The target is an ArsR family transcriptional regulator from Micrococcales.

Target sequence: MPATDELSRVFSALADPTRRDILTRLSHGPISVGELAAPYPISRPAVSQHLGVLESAGLVERTVDAQWRQCSIREEGLDDASAWIAERKAEWNERFDLLEERIREKRRQGATP

Starting binder sequence: MSEHKRALWLAILGVPDAQDPVIEFGKRLGMPGSPDDFSAELKALRQPYDDAMAEFERAKRALEAS

Predicted complex (target, then binder):
Amino acid sequence: MPATDELSRVFSALADPTRRDILTRLSHGPISVGELAAPYPISRPAVSQHLGVLESAGLVERTVDAQWRQCSIREEGLDDASAWIAERKAEWNERFDLLEERIREKRRQGATP
Amino acid sequence: MSEHKRALWLAILGVPDAQDPVIEFGKRLGMPGSPDDFSAELKALRQPYDDAMAEFERAKRALEAS
């Protein structure tokens, strides 16, 4: 599959609603896998698989602690995706601005007898 | 492939695939009609994109602050 670049990994990781919910919970601070699994109807191994996908995409990182394994947001992980979205937003704004100009032109034509 | 990733990201943002509605609006704009009506329609067409971008930026800032 041609979705092997880093940006594609981020978008694929974010396509799953469970993974997005995990990220929202991690935004409040580091959480263990057991604590993450508690509100989901899925097993701890399945939660660990979701975390692996997020880690591979650069969106989470594991905190190394002696007896505790915790996950936290990697703050830089969304930078490339955010830049891509900003470029898309600029493209959309340009297209909408051009349409707005066409409407203004119609107004000028209607104001002229 | 590029289309798959775009569709996926638009779904994540909660934004409909923008290309078809924008293209259809452009076609209608080439026909007779009230500029005030076209302005209102364009504003409505644009609003979900603006809302989704604002929501994404707010969520991004919240993640960075945590």
């Amino acid at each position: 599959m041609p979705a092997t670049d880093e940006l594609s990994r981020v978008f694929s990781a974010l396509a799953d609603p469970t993974r997005r919910d995990i990220l929202t919970r991690l935004s409040h601070g580091p959480i263990s896998v057991g604590e993450l699994a508690a509100p989901y109807p899925i097993s701890r191994p399945a939660v660990s698989q979701h975390l692996g996908v997020l880690e591979s995409a650069g969106l989470v990182e594991r905190t190394v602690d002696a007896q505790w394994r915790q996950c936290s947001i990697r703050e830089e992980g969304l930078d490339d995706a955010s830049a891509w979205i900003a470029e898309r937003k600029a493209e959309w704004n340009e297209r909408f601005d051009l349409l707005e100009e066409r409407i203004r032109e119609k107004r000028r034509q209607g104001a002229t007898p | 492939m590029s289309e798959h990733k775009r569709a996926l990201w638009l779904a994540i943002l909660g934004v409909p695939d923008a290309q078809d509605p924008v293209i259809e609006f452009g076609k209608r704009l080439g026909m007779p009609g009230s500029p005030d009506d076209f302005s209102a329609e364009l504003k409505a067409l644009r609003q979900p994109y603006d809302d989704a971008m604002a929501e994404f930026e707010r969520a991004k800032r919240a993640l960075e602050a945590s």

All structures and outcomes described here are computational predictions, and no binding has been measured.

Round 1 introduces p.Leu29Phe and p.Leu45Tyr into the binder, and the variant scores below the starting design, which remains the template. Leu29 lies against target Leu99, Arg102, Ile103 and Lys106, and Leu45 against target Phe96. The variant cannot be placed reliably on the target. Aromatic rings may be too bulky here, although either mutation could be responsible.

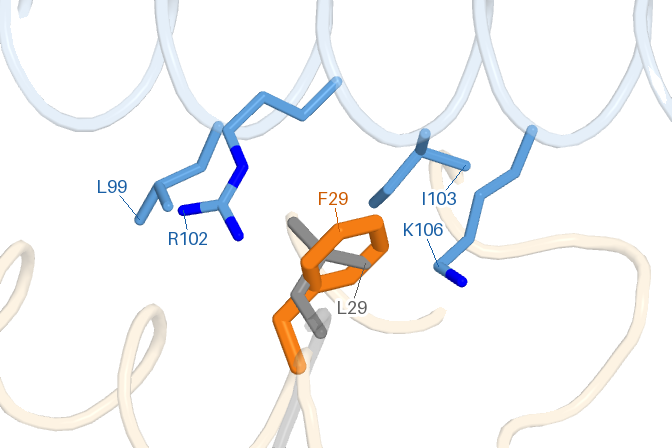
The p.Leu29Phe mutation is overlaid on the template pose near target Leu99, Arg102, Ile103 and Lys106, with the old side chain gray, the new one orange and target residues blue. Throughout, dashed lines are the polar contacts of just the one model drawn; a bond that most other predictions lack is treated as absent in the text.

Round 2 combines p.Lys5Glu and p.Phe38Glu, scores about level with the template and is not kept. Neither residue at binder position 5 touches the target consistently. Glu38 retains the contacts of Phe38 with target Ile103 and Lys106 and adds a salt bridge to that lysine, which may compensate for the lost ring.

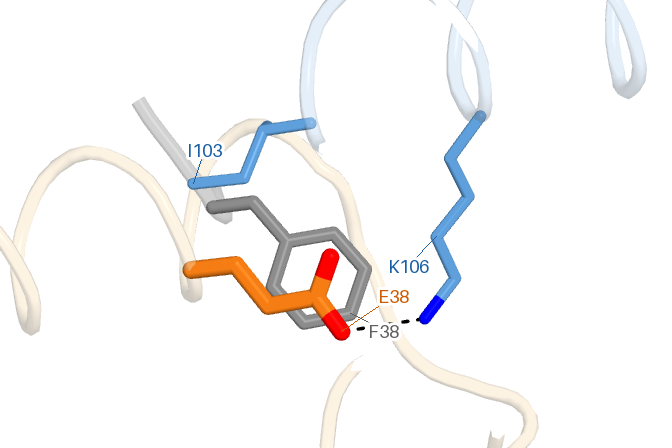
The p.Phe38Glu mutation is shown with target Ile103 and Lys106.

In round 3, p.Trp9Met with p.Ala62Asp scores above the template and replaces it. The pose shifts: Trp9 lay against target Phe11 and Leu14, whereas Met9 meets target Ile73 and Leu78. The binder's first helix also gains a salt bridge from Lys5 to target Glu75, and contacts from Ile12 to target Ala81 and from Leu13 to target Arg20. Position 62 has no steady contact before or after, so the reseated first helix is the likelier source of the gain.

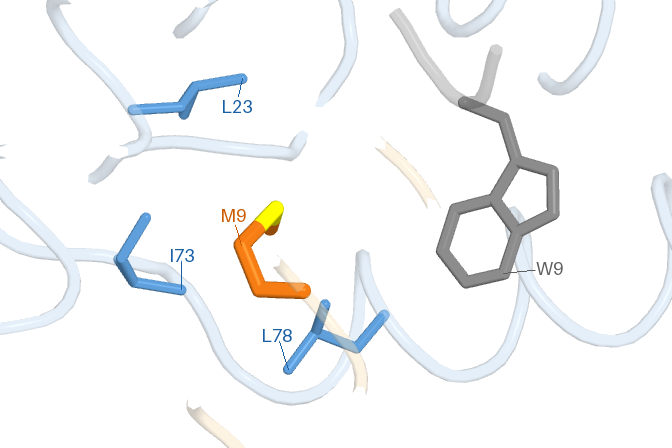
The p.Trp9Met mutation is shown near target Leu23, Ile73 and Leu78, with the old binder overlaid on the new pose.

Round 4 tests p.Leu10Phe and p.Arg46Lys, which together score below the template. Phe10 loses the contact of Leu10 with target Thr24. Lys46 stays against target Phe96 but lacks the arginine's hydrogen bond to target Asn93 and its salt bridges to Asp97 and Glu100, suggesting that positive charge alone does not replace the branched guanidinium group. The pose also moves, separating binder Met9 from target Leu78.

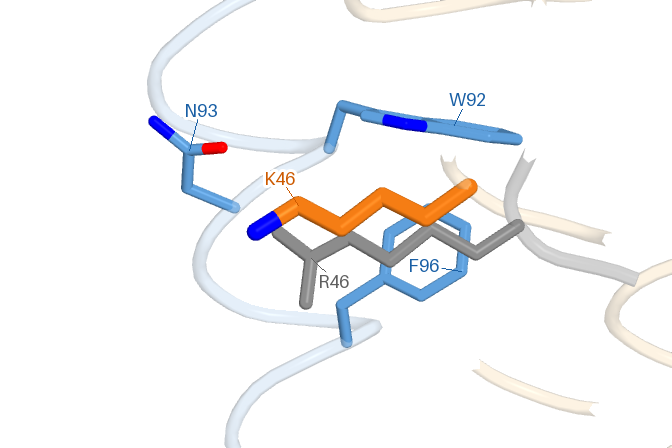
The p.Arg46Lys mutation is shown near target Trp92, Asn93 and Phe96, with the old binder overlaid on the new pose.

With p.Glu57Gly alone, round 5 scores far below the template. Binder Glu57 forms a salt bridge with target Lys89, and the variant has no dependable pose. Glycine both removes the charge and tends to destabilize a helix, and either effect could contribute.

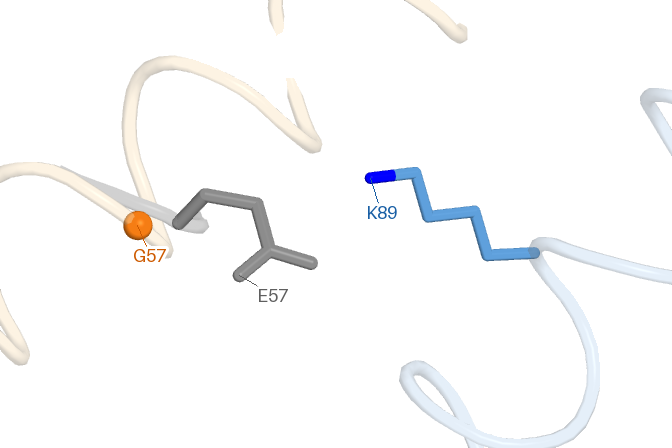
The p.Glu57Gly mutation is overlaid on the template pose beside target Lys89.

Round 6 brings together p.Arg6Ile, p.Leu10Ala, p.Gly26Ala and p.Arg46Tyr, and scores far below the template. In the template, Arg6 hydrogen-bonds to the backbone of target Ser27, Leu10 touches target Thr24, and the Gly26 backbone bonds to target Arg102. Tyrosine cannot reproduce the salt bridges of Arg46 with target Asp97 and Glu100. The variant's placement is uncertain, and no single mutation can be blamed.

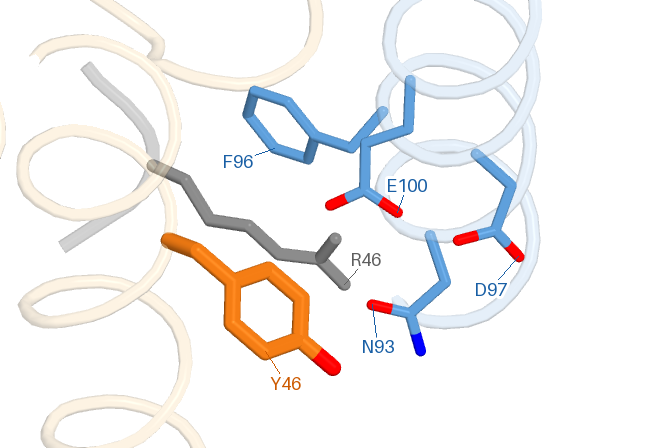
The p.Arg46Tyr mutation is overlaid on the template pose near target Asn93, Phe96, Asp97 and Glu100.

The round 7 pair, p.Phe38Asp and p.Arg46Lys, scores far below the template, with no reliable pose. Glutamate was tolerated at binder position 38, but the shorter aspartate may be unable to cover target Ile103 while reaching Lys106. Lys46 may again weaken the polar network around target Asp97 and Glu100.

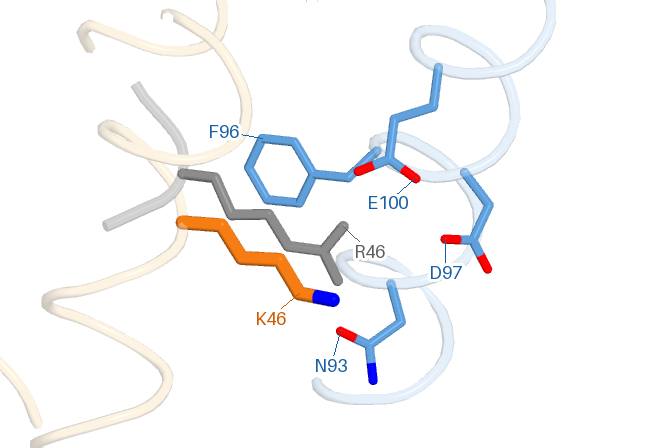
The p.Arg46Lys mutation is overlaid on the template pose near target Asn93, Phe96, Asp97 and Glu100.

Round 8 makes p.Pro35Trp, p.Leu42Arg, p.Tyr49Met and p.Phe56Gln, and the result scores far below the template. All four alter the binding face of the binder's second helix. Pro35 adjoins target Lys106 and Arg107, while Leu42 nests among target Phe96, Leu99, Glu100 and Ile103. Tyr49 covers target Trp92 and Phe96, and Phe56 covers target Ser82, Ile85 and Ala86. No trustworthy complex emerges, plausibly because charged and polar groups now face a largely nonpolar stripe.

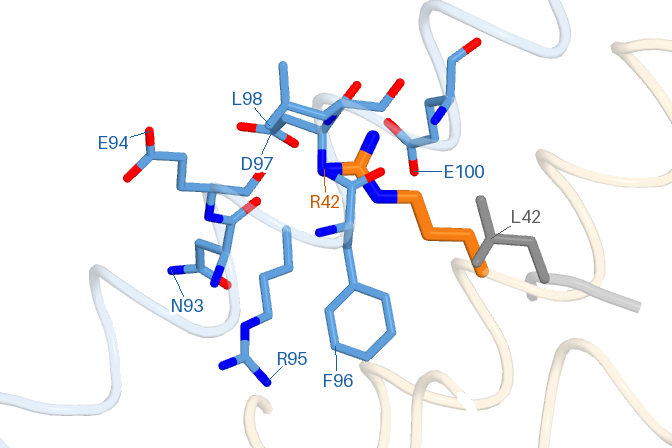
The p.Leu42Arg mutation is overlaid on the template pose near target Phe96, Asp97 and Glu100.

In round 9, p.Leu10Thr, p.Leu13Glu, p.Phe38Trp and p.Glu57Arg score far below the template and leave the pose unresolved. The binder leucines that meet target Arg20, Leu23 and Thr24 become polar, and a larger ring must fit beside target Ile103 and Lys106. Arg57 would also face target Lys89 with a like charge. These possible costs cannot be separated.

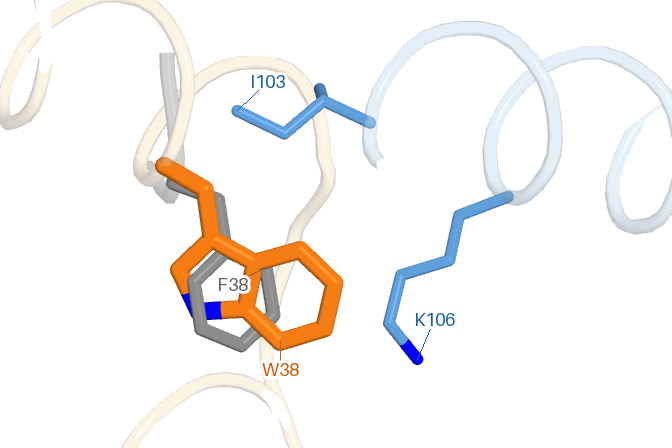
The p.Phe38Trp mutation is overlaid on the template pose beside target Ile103 and Lys106.

Round 10 carries only p.Pro16Phe, which scores far above the template and is adopted. Pro16 has no steady target contact, whereas Phe16 reaches target Phe11, Leu14, Arg20, Trp84 and Ile85. Binder Gln19 and Val22 gain contact with target Trp92, and binder Asp20 pairs with target Arg20. The ring appears to fill a hydrophobic patch that Trp9 partly occupied in the starting pose. Removing a proline may also steady the first helix.

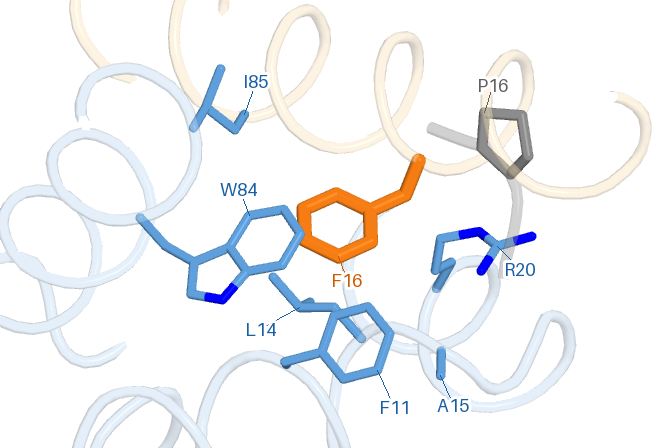
The p.Pro16Phe mutation is shown with target Phe11, Leu14, Arg20, Trp84 and Ile85.

Round 11 applies p.Ile12Ala, p.Leu13Met, p.Ile23Met and p.Lys60His, scoring far below the template. Ile12 spans target Ala81, Ser82 and Ile85, but Ala12 only grazes Ile85. Met13 exchanges target Thr24 for Leu14, Met23 extends from target Trp92 to Arg95 and Phe96, and position 60 stays marginal. Lost bulk at binder position 12 is a plausible cause, though it is not tested alone.

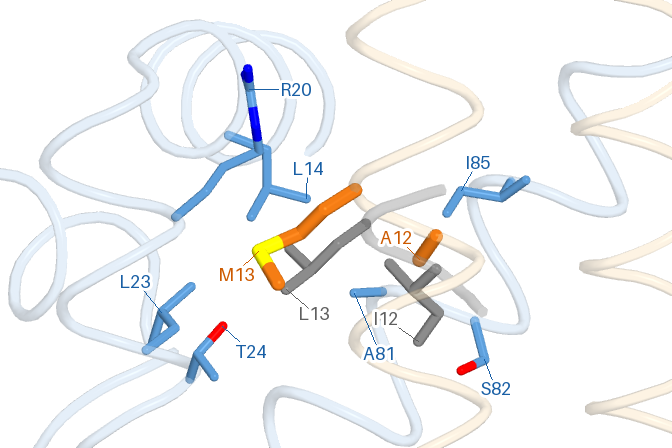
The p.Leu13Met and p.Ile12Ala mutations are shown with target Leu14, Arg20, Leu23, Thr24, Ala81, Ser82 and Ile85.

The single mutation of round 12, p.Arg6Phe, scores far below the template. Both side chains touch target Ser27, but binder Lys5 loses its packing against target Glu75, and binder Leu10 parts from target Thr24. A hydrophobic ring may suit this polar edge poorly, although the contacts do not fully explain so large a drop.

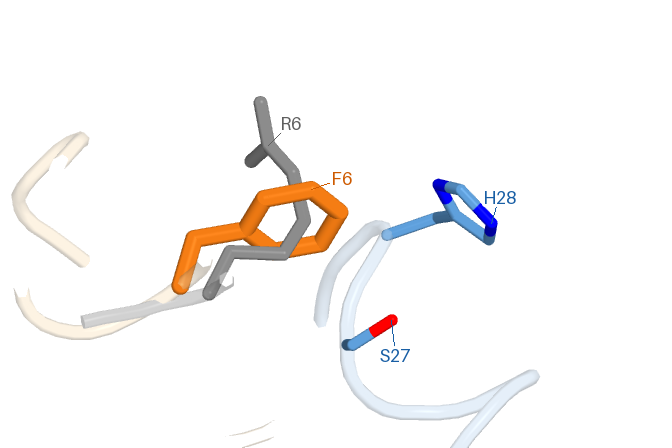
The p.Arg6Phe mutation is shown with target Ser27 and His28.

Round 13 combines p.Gln19Val, p.Gly26Asp, p.Asp36Tyr and p.Leu42Phe, and scores far below the template. Val19 and Phe42 keep their predecessors' partners, and Asp26 gains a salt bridge to target Arg95. However, Tyr36 trades the salt bridge with target Arg107 for a contact with target Gly110. Binder Val22 and Ile23 also leave target Trp92, perhaps displaced by the added bulk at positions 26 and 42.

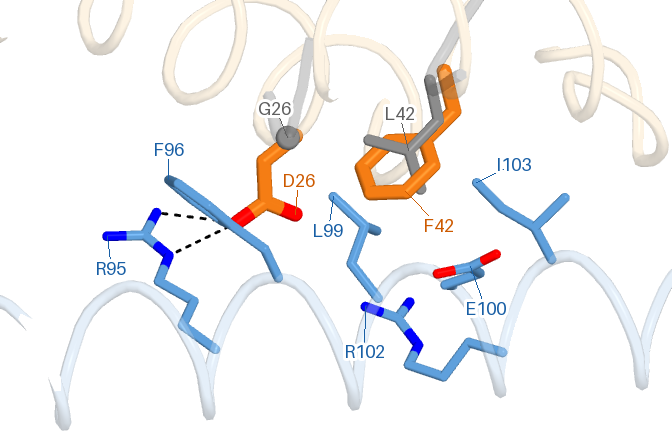
The p.Leu42Phe and p.Gly26Asp mutations are shown with target Arg95, Phe96, Leu99, Glu100, Arg102 and Ile103.

In round 14, p.Phe16Met scores on a par with the template, which keeps Phe16. Methionine still meets target Phe11, Leu14 and Arg20, but no longer Trp84 or Ile85. This site therefore seems to need a sizeable hydrophobic side chain, though not necessarily an aromatic one.

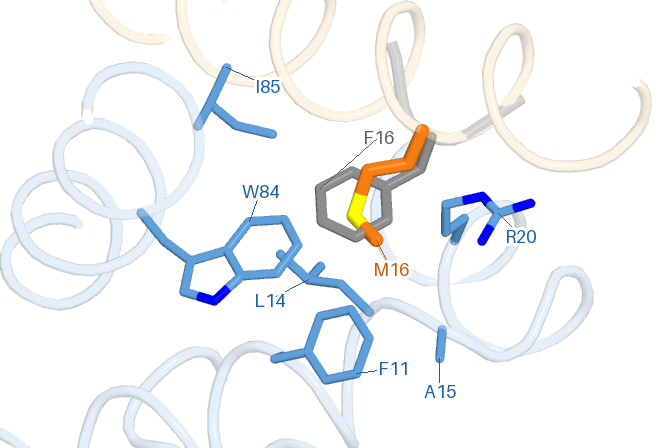
The p.Phe16Met mutation is shown with target Phe11, Leu14, Arg20, Trp84 and Ile85.

Round 15, comprising p.Arg6Leu, p.Asp17Glu, p.Leu42Ile and p.Glu57Phe, scores far below the template. Leu6 spreads from target Ser27 onto Leu23 and Thr24, and Ile42 keeps the nonpolar partners of Leu42 but loses target Glu100. Glu17 gives up the salt bridge to target Arg20, and Phe57 touches target Ala86 and Lys89 without the former ion pair. The new nonpolar contacts apparently do not offset these losses.

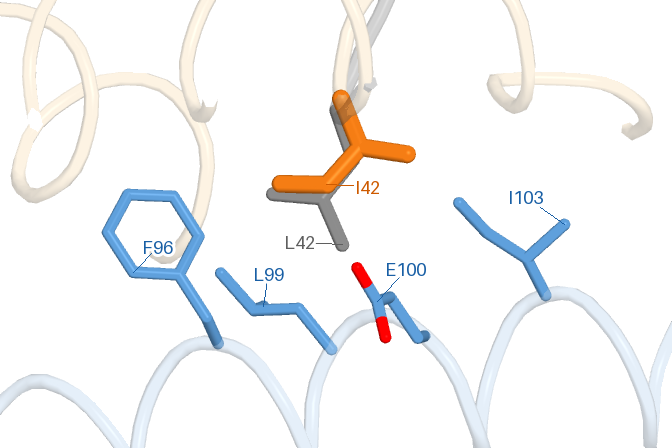
The p.Leu42Ile mutation is shown as a superposition of old and new binders near target Phe96, Leu99, Glu100 and Ile103.

Round 16 introduces p.Met9Trp, p.Glu24Ala, p.Leu42Ile and p.Pro48Ala; the variant scores above the template and takes its place. The restored tryptophan stays at the site that methionine occupied, contacting target Leu23, Leu59, Ile73, Glu75 and Leu78 and hydrogen-bonding to the Glu75 backbone. Ile42 keeps the partners of Leu42, binder Arg46 gains salt bridges to target Asp97 and Glu100, and binder Ser39 bonds to target Arg107. Positions 24 and 48 make no steady contact, though alanine may favor the helices. Fuller packing by Trp9 is a reasonable explanation, but the credit belongs to the set.

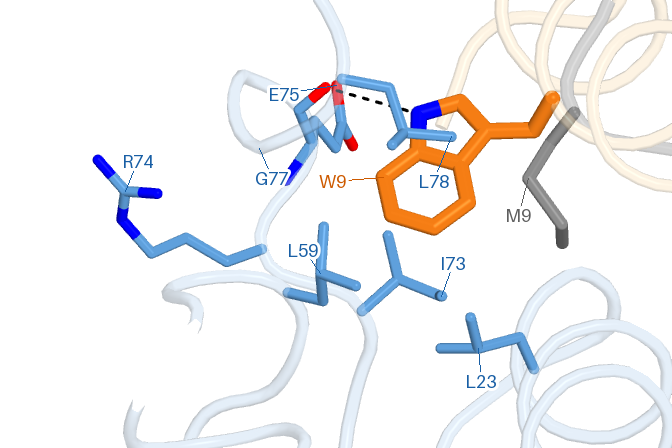
The p.Met9Trp mutation is shown with target Leu23, Leu59, Ile73, Glu75 and Leu78.

With p.Phe25Gly and p.Phe38Tyr, round 17 scores far below the template. Phe25 covers target Leu99 and Ile103, and Phe38 covers target Ile103 and Lys106, but neither replacement holds a steady contact. The pair probably undermines the hydrophobic cluster around target Ile103.

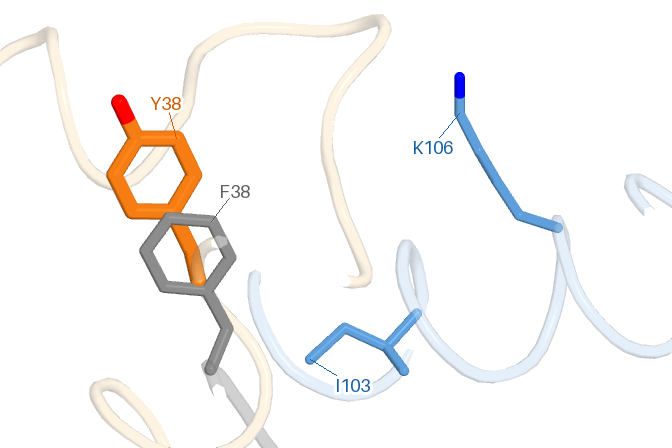
The p.Phe38Tyr mutation is shown with target Ile103 and Lys106.

Round 18 pairs p.Val22Pro with p.Asp36Asn and scores below the template. Pro22 still touches target Trp92 and Phe96, but may strain the binder's first helix. Asn36 reduces the salt bridge with target Arg107 to a hydrogen bond, so lost charge could also contribute.

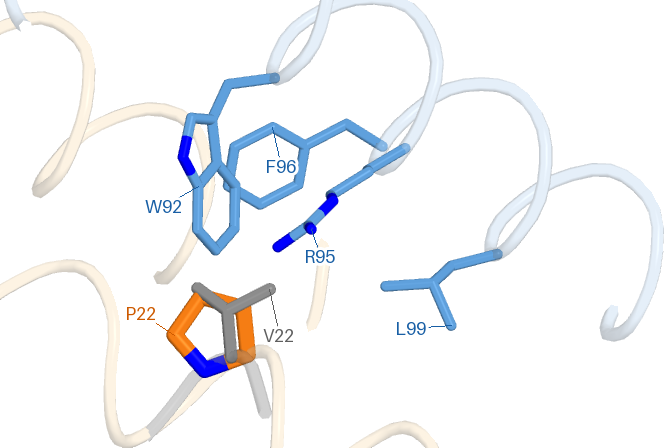
The p.Val22Pro mutation is shown with target Trp92, Arg95, Phe96 and Leu99.

In round 19, p.Val22Ala and p.Phe38Tyr score below the template. Ala22 meets target Trp92 and Phe96 with a smaller surface than valine, and Tyr38 keeps target Ile103 but loses Lys106. Since Tyr38 also appears in round 17, the steeper drop there suggests that removing the Phe25 ring costs more than trimming Val22.

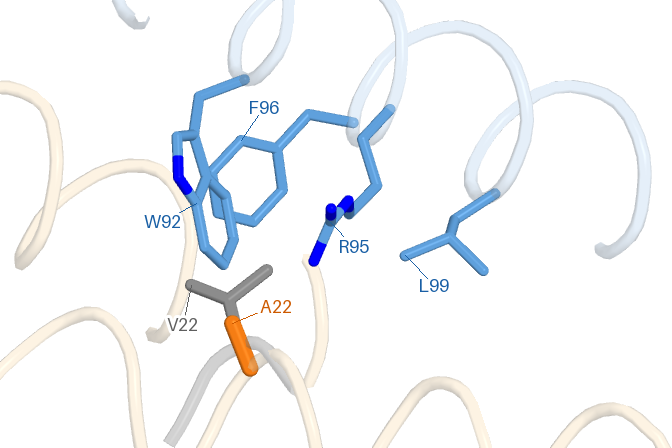
The p.Val22Ala mutation is shown with target Trp92, Arg95, Phe96 and Leu99.

The best design is the round 16 template, which scores far above the start and has a confidently predicted interface. It carries p.Pro16Phe, p.Glu24Ala, p.Leu42Ile, p.Pro48Ala and p.Ala62Asp, with Trp9 restored at a different target site.

Final binder sequence: MSEHKRALWLAILGVFDAQDPVIAFGKRLGMPGSPDDFSAEIKALRQAYDDAMAEFERAKRDLEAS

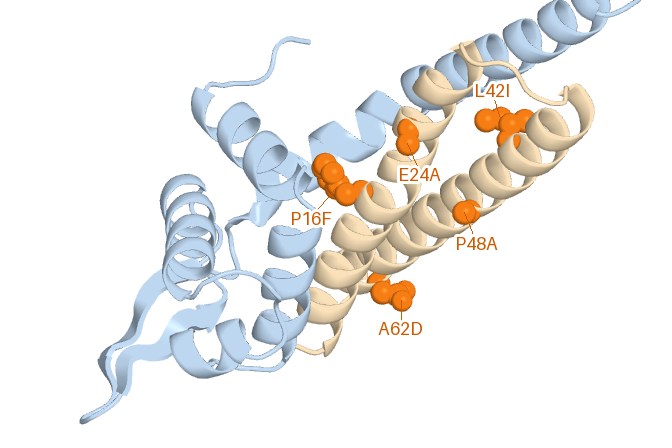
The final complex is shown with the target pale blue, the binder pale orange and side chains that differ from the start as orange spheres.

The predictions favor a binder whose two helices cover an extended hydrophobic surface. The clearest gain comes from a large nonpolar residue at binder position 16, phenylalanine or methionine, against target Phe11 and Leu14. Nearby, Trp9 fills the site formed by target Leu23, Leu59, Ile73 and Leu78, supported by binder Ile12 and Leu13. Binder Val22, Phe25, Leu29, Tyr49 and leucine or isoleucine at 42 cover target Trp92, Phe96, Leu99 and Ile103, while binder Phe56 covers target Ile85. Position 38 accepts phenylalanine and, in one variant, glutamate.

Around this surface, the favored designs keep binder Arg6 at target Ser27 and binder Arg46 at target Asp97 and Glu100. They also place binder Asp17 and Asp20 opposite target Arg20, Asp36 opposite target Arg107, and Glu57 opposite target Lys89. The predictions argue most directly against proline at 16, phenylalanine at 6 and glycine at 57. With less certainty, because the mutations come in groups, they disfavor shrinking the nonpolar contact residues, placing charge at 13 or 42, and replacing Arg46 even with lysine.